# Nanobody variants against a BrnT family toxin

A phenylalanine on a helix of the target, a BrnT family toxin from Pseudomonadota, meets all three binding loops (CDRs) of the starting nanobody. Hydrophobic strand residues, acidic side chains and a short loop lie nearby. Structures and binding outcomes alike are predictions from modelled interfaces, not measurements.

Target sequence: MDITYDSVKHDRNIRERGLSFARVAEVDFNTALIFPDTRKEYGETRYIALCYLDGRLHVLCFTETGMGIRVISFRKANAREVKRHGKPQTID

Starting nanobody: QLQLVESGGGLVQAGGSMRLSCAASRNVDFPLMGWHRQAPGKQRELVAKILGTWENYADSVKGRFTISRDNTKNTVYLQMNSLKVEDTAVYYCAASSFREGEEYWGQGTQVTVSS

Here is the predicted structure of the unmutated complex.
């Protein structure tokens, strides 16, 4: 499996956002914008992907593993992010 | 049956360059493609991987190797520069759809770096 994540963060994301980290496997990476997360020193290199799932823009934070990626956070993009970076979509 | 086919391997002197290619036998979308290698008596190790436009490299090859891909041909490349004897290995192409049971490997191509 090329996608890994912390089970505690995964469960919290389902509880708080209704969004499983496992759904990263359904993201369209061919259209994703991916860049380093330079907001602070994390002790590891982290990346931000602006990517679509179910036609809706999402923000994925991840780091590399030897065999794939580790999901750090995964959420829908907010209205400001959509306006700045995305195509029209339904926002809740 | 989907096949990944590597080409471009062979013998090269230390300090030299070599370019590997890997093509999928059918048009299948692979978000993740990459190269691994296995030296004699060692475990297979990641060399480089590419996800969309994101590239990741093993520390031992950073600055010397460059991965790239052509999505229109389902082809991934590995440009290897400043080759060292320790780069000698069988190089394997790999591709993943992130779906269960959909990880694919090529049969490998030998790269031999002589001093």
């Amino acid at each position: 499996m090329d996608i890994t994540y912390d089970s505690v963060k995964h469960d919290r994301n389902i509880r708080e956002r209704g969004l499983s980290f496992a759904r990263v496997a359904e993201v369209d990476f061919n259209t994703a914008l991916i860049f380093p997360d330079t907001r602070k020193e994390y002790g590891e290199t982290r990346y931000i992907a602006l990517c679509y799932l179910d036609g809706r823009l999402h923000v994925l934070c991840f780091t590399e593993t030897g065999m794939g990626i580790r999901v750090i956070s995964f959420r829908k993009a907010n209205a400001r992010e959509v306006k700045r970076h995305g195509k029209p979509q339904t926002i809740d | 049956q989907l096949q990944l086919v590597e080409s471009g391997g062979g013998l090269v002197q230390a300090g030299g360059s070599m370019r590997l290619s890997c093509a999928a036998s059918r048009n299948v979308d692979f978000p993740l493609m990459g190269w691994h290698r296995q030296a004699p008596g060692k475990q297979r190790e990641l060399v480089a991987k590419i996800l969309g436009t994101w590239e990741n490299y093993a520390d031992s090859v950073k600055g010397r190797f460059t991965i790239s891909r052509d999505n229109t041909k389902n082809t991934v490349y590995l440009q290897m520069n400043s080759l060292k004897v320790e780069d000698t290995a069988v190089y394997y192409c790999a591709a993943s759809s992130f779906r269960e049971g959909e990880e694919y490997w090529g049969q490998g191509t030998q790269v031999t770096v002589s001093s």

Numbering is sequential along each chain and follows no antibody scheme. Initially, binder P31, L51 and F98 surround that phenylalanine, target F29, while binder W54 lies across the strands. Each mutant is made from, and compared with, the incumbent, meaning the best design so far.

## G101D

Carrying G101D, the binder is predicted to bind less well than the incumbent. G101, in CDR3, has no lasting target contact, and the mutant cannot be placed reliably, so contacts do not explain the loss. The loop may need glycine's flexibility.

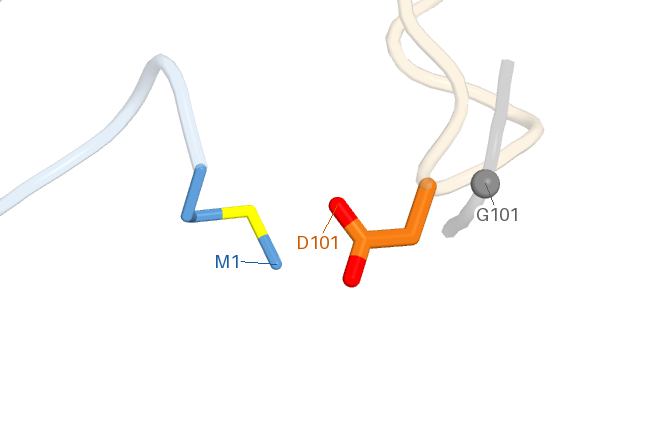
G101D, overlaid on the earlier pose near target M1, with the old residue gray, the new one orange and the target blue. Each close-up shows one of several predicted models, with close polar atoms joined by dashes; some don't hold up in repeat predictions, and the text doesn't count them.

## S96F

With S96F, predicted binding deteriorates. The CDR3 serine hydrogen-bonds to target D2, whereas the mutant has no dependable pose. Phenylalanine lacks the hydroxyl and may be too bulky here.

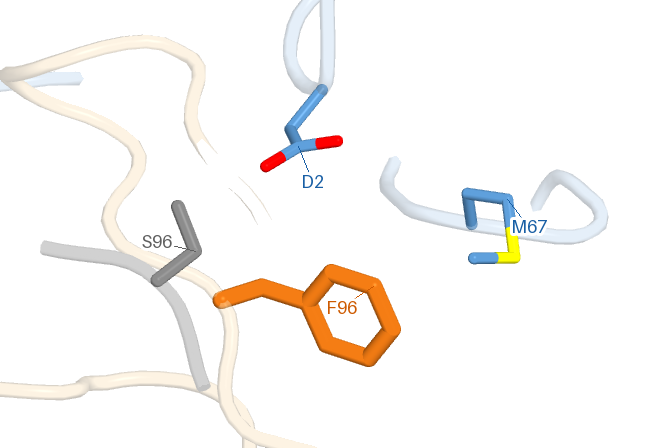
S96F beside target D2 and M67.

## D29H+S96K

If D29H+S96K is introduced, expected binding goes down. The changes replace CDR1 D29 and CDR3 S96, which hydrogen-bond to target N30 and D2, respectively. The mutant's placement is uncertain, and neither change can be blamed alone.

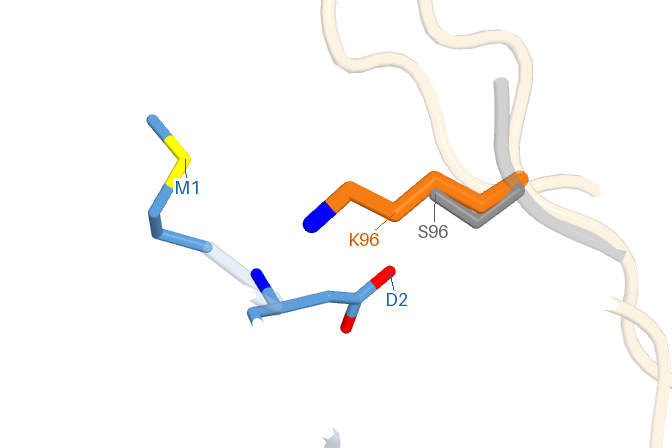
S96K, overlaid on the earlier pose near target M1 and D2.

## W54V+E102K

Modelled binding under W54V+E102K is improved, and this mutant becomes the incumbent. In CDR2, valine keeps tryptophan's contacts with target I34 and Y47 but gives up F62 and E64. In CDR3, E102 has no stable contact, whereas K102 hydrogen-bonds through its backbone to target D2.

Elsewhere, binder H36 gains target M67, binder F98 gains target I69, and binder R99 bonds to the backbone of target E26, while binder S96 loses its bond to D2. Reversing a negative charge may suit this acidic site, but this pair alone cannot apportion the credit.

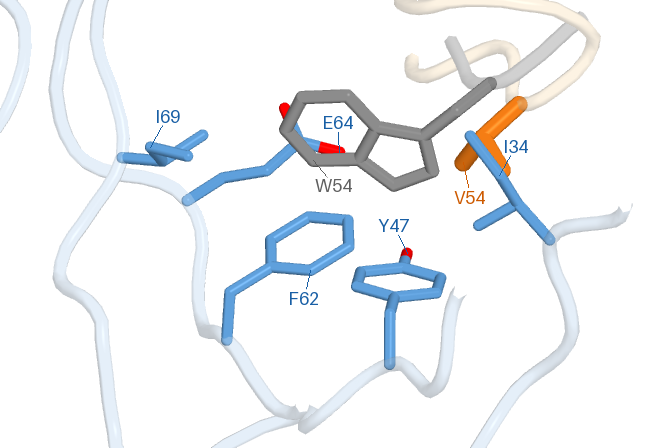
W54V among target I34, Y47, F62, E64 and I69.

## G101H+K102W

Carrying G101H+K102W, the binder is severely impaired in predicted binding. In the incumbent, G101 grazes target D2 and the K102 backbone bonds to it. The mutant finds no convincing pose, perhaps because adjacent bulky rings distort CDR3.

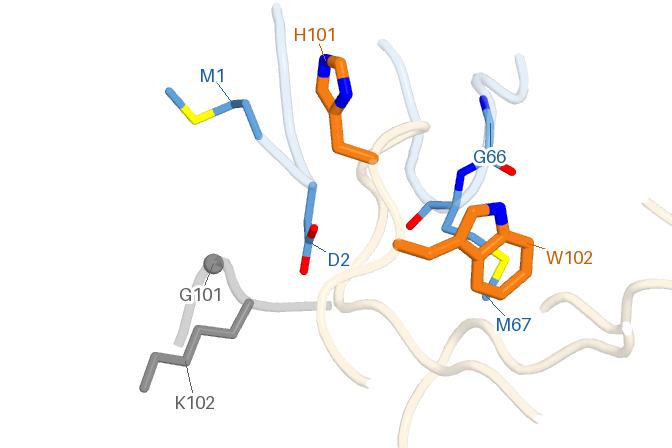
G101H+K102W, overlaid on the earlier pose near target M1, D2, G66 and M67.

## K49T

With K49T, computed binding deteriorates sharply. This CDR2 lysine forms a salt bridge with target E64 and hydrogen-bonds to the backbone of T65 and G66. Short, neutral threonine probably cannot replace these interactions, and the mutant lacks a reliable pose.

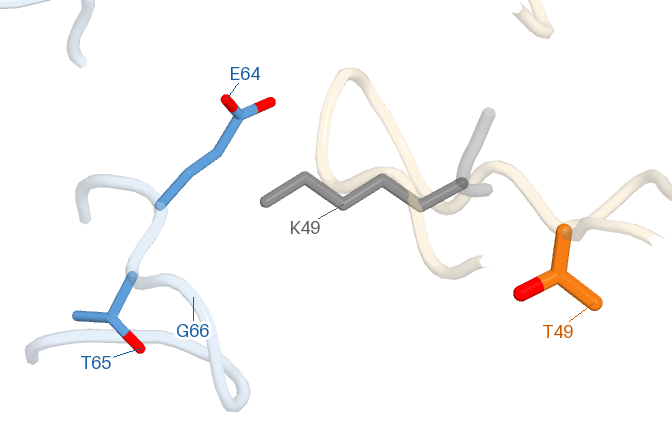
K49T beside target E64, T65 and G66.

## F98M

If F98M is made, predicted binding falls steeply. The CDR3 ring nestles among target D2, I3, A25, F29 and I69, whereas the mutant cannot be positioned with confidence. Methionine is also hydrophobic, so the ring's flat, rigid shape probably matters.

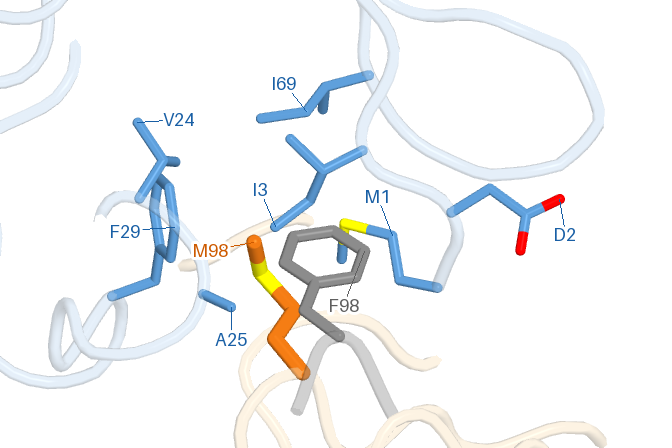
F98M among target residues including D2, I3, A25, F29 and I69.

## N56R

Binding under N56R is predicted to improve, and the change is carried forward. The CDR2 asparagine hydrogen-bonds to target E64, while arginine lies against that residue instead. A longer, positive side chain plausibly complements the glutamate better.

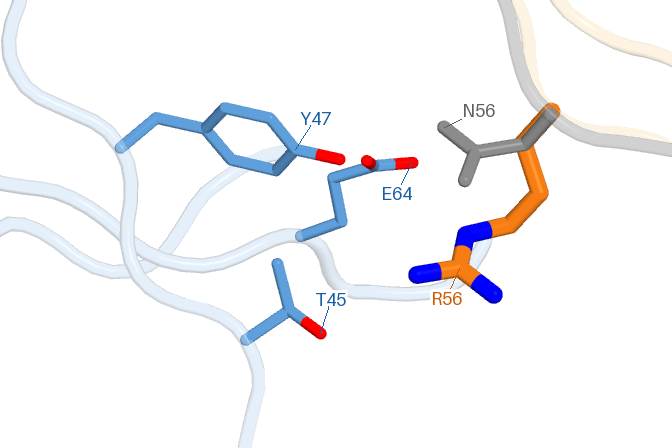
N56R near target T45, Y47 and E64.

## V54W

Carrying V54W, the binder improves in modelled binding and becomes the incumbent. Restored tryptophan extends valine's contacts with target I34 and Y47 to F62 and E64, and binder L51 now reaches I34. The broad ring seems to cover the strands better, which suggests that E102K drives the earlier paired gain.

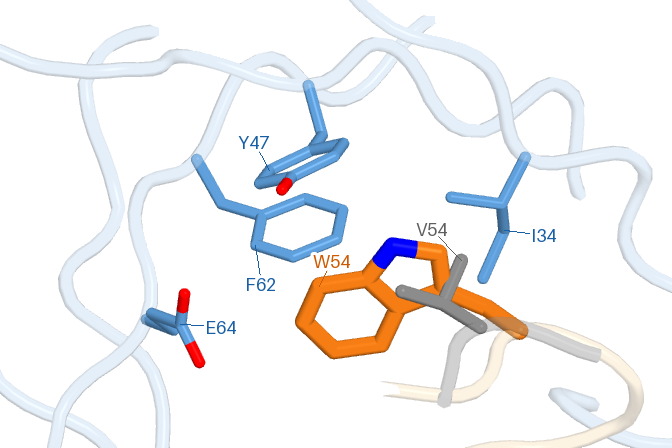
V54W against target I34, Y47, F62 and E64.

## E103D

With E103D, expected binding deteriorates greatly. The CDR3 glutamate rests against target M67. The shorter aspartate instead bonds to the backbone of target M1 and sits near the like-charged D2.

Binder S96 switches its bond from the M67 backbone to D2, binder L51 loses target I34 and F62, and binder K49 gains a bond to the target G68 backbone. Repulsion and lost packing probably outweigh the new hydrogen bonds.

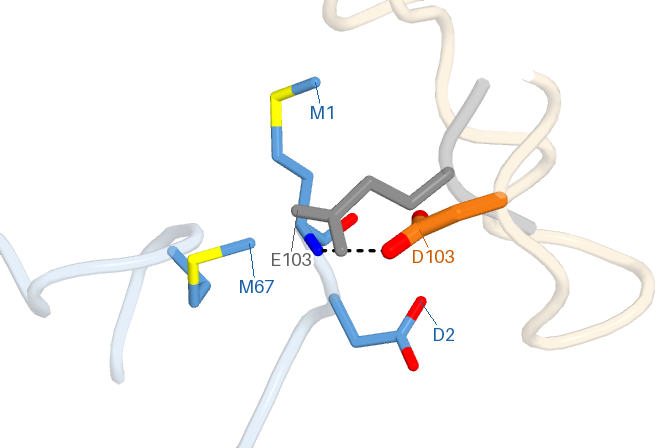
E103D near target M1, D2 and M67.

## S97R

If S97R is introduced, computed binding drops sharply. The CDR3 serine only brushes target D2, and arginine finds no lasting partner. Binder L51 loses target F62, binder F98 loses target I69, and binder S96 loses its bond to the M67 backbone. The large side chain may shift how the binder sits, despite a charge that seems suited to the site.

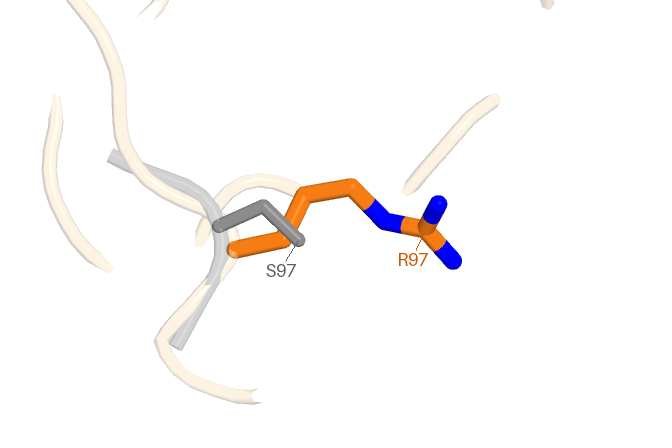
S97R, with no target residue close enough to be drawn.

## L51Y

Predicted binding under L51Y is strongly impaired. The CDR2 leucine fits against target F29, I34 and F62. Tyrosine keeps I34 but exchanges the aromatic partners for packing and a hydrogen bond with E64. Binder K49 and R56 stop packing against E64, and binder L32 loses target G68. The larger, more polar ring appears to displace useful neighbors.

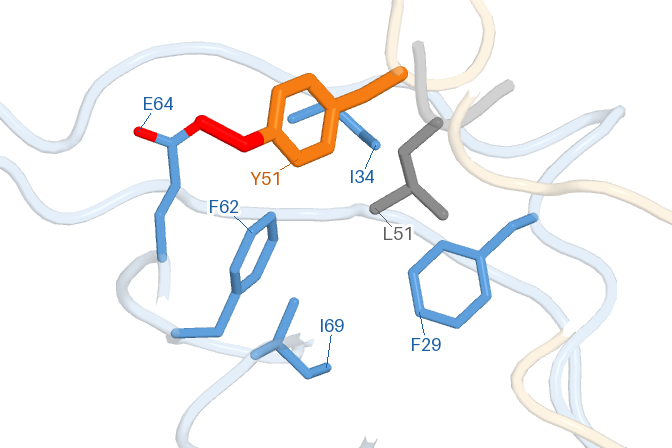
L51Y among target F29, I34, F62, E64 and I69.

## G34L+G101D

Carrying G34L+G101D, the binder is impaired in modelled binding. In CDR1, leucine turns glycine's glancing contact with target M67 into packing, and binder W105 joins it. Where binder G101 only skims target D2, aspartate lies against M1 and bonds to the D2 backbone, bringing like charges together.

Binder K49 loses its bond to the target G66 backbone, and binder S96 trades the M67 backbone for D2. G101D is also unfavorable alone in the starting design, but the effect of G34L remains unresolved.

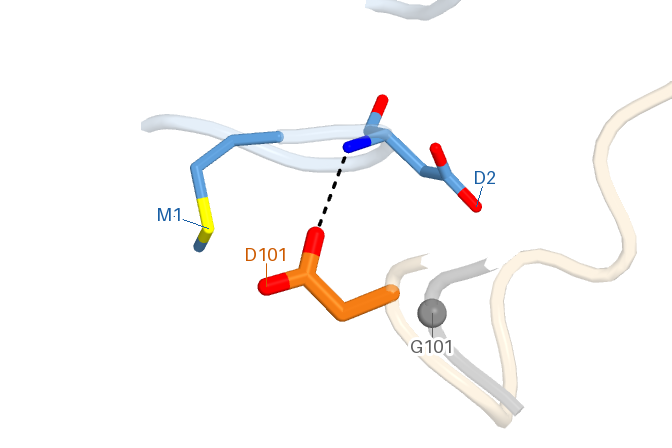
G101D beside target M1 and D2.

## K102L

With K102L, predicted binding holds roughly steady, and the incumbent stays. At this stage either CDR3 residue makes only marginal contact with target D2. Binder S96 gains packing against D2, while binder R99 loses packing against target E26. Any benefit of E102K may therefore come more from removing glutamate than from adding lysine.

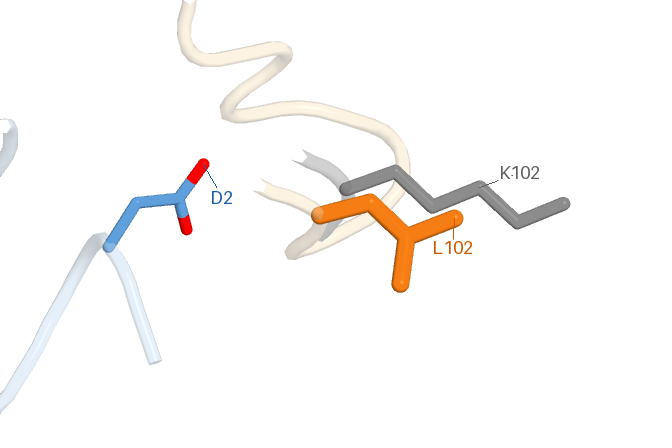
K102L near target D2.

## K49R

If K49R is made, expected binding stays about level, and lysine is retained. Arginine preserves the CDR2 hydrogen bonds to the backbone of target T65 and G66 but loses the packing and salt bridge with E64. Taken with K49T, this suggests that reaching the backbone matters more than the salt bridge.

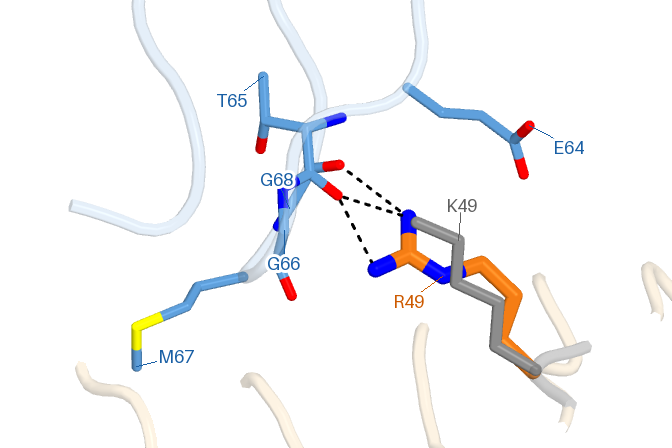
K49R beside target E64, T65, G66, M67 and G68.

## F98I+G101Y

Computed binding under F98I+G101Y is heavily impaired. CDR3 loses both the ring that contacts target D2, I3, A25, F29 and I69 and the glycine that grazes D2, and no trustworthy pose emerges. The result agrees with earlier losses at both positions without separating their effects.

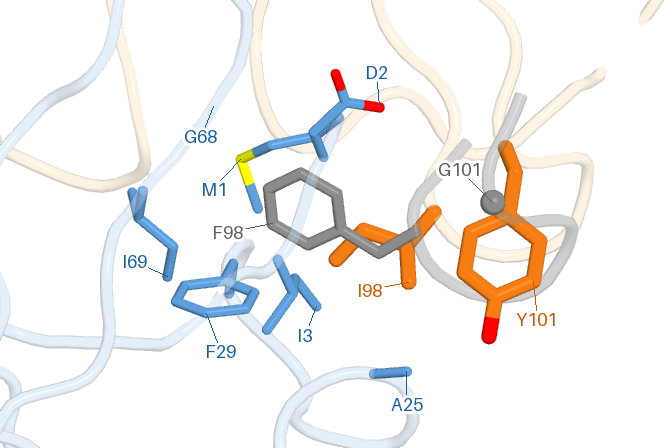
F98I+G101Y among target residues including D2, I3, A25, F29 and I69.

## The final design and the target's preferences

The best design is the starting nanobody with N56R+E102K. Its predicted binding is far better than that of the start, and its interface is modelled with moderate confidence.

Final nanobody: QLQLVESGGGLVQAGGSMRLSCAASRNVDFPLMGWHRQAPGKQRELVAKILGTWERYADSVKGRFTISRDNTKNTVYLQMNSLKVEDTAVYYCAASSFREGKEYWGQGTQVTVSS

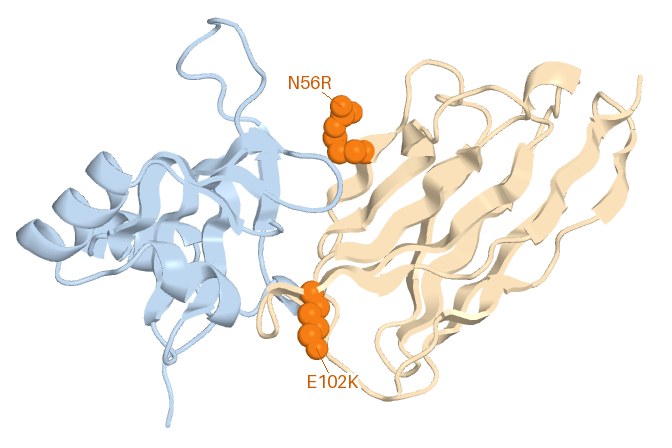
The final complex, with the target pale blue, the binder pale orange and the N56R+E102K side chains as orange spheres.

The predictions favor a closely fitted hydrophobic core on the binder: phenylalanine at 98 against target I3, A25, F29 and I69, leucine at 51 against F29, I34 and F62, and tryptophan at 54 across I34, Y47 and F62. Beside it, they favor lysine or arginine at binder position 49 to reach the target T65 and G66 backbone, and arginine at 56, which forms a salt bridge with target E64 in the final model.

In CDR3, the models prefer glutamate at 103 against target M67, serines at 96 and 97, and glycine at 101, while 102 accepts lysine or leucine. They disfavor bulk at those small residues, negative charge close to target D2, and new hydrogen bonds gained at the expense of hydrophobic packing.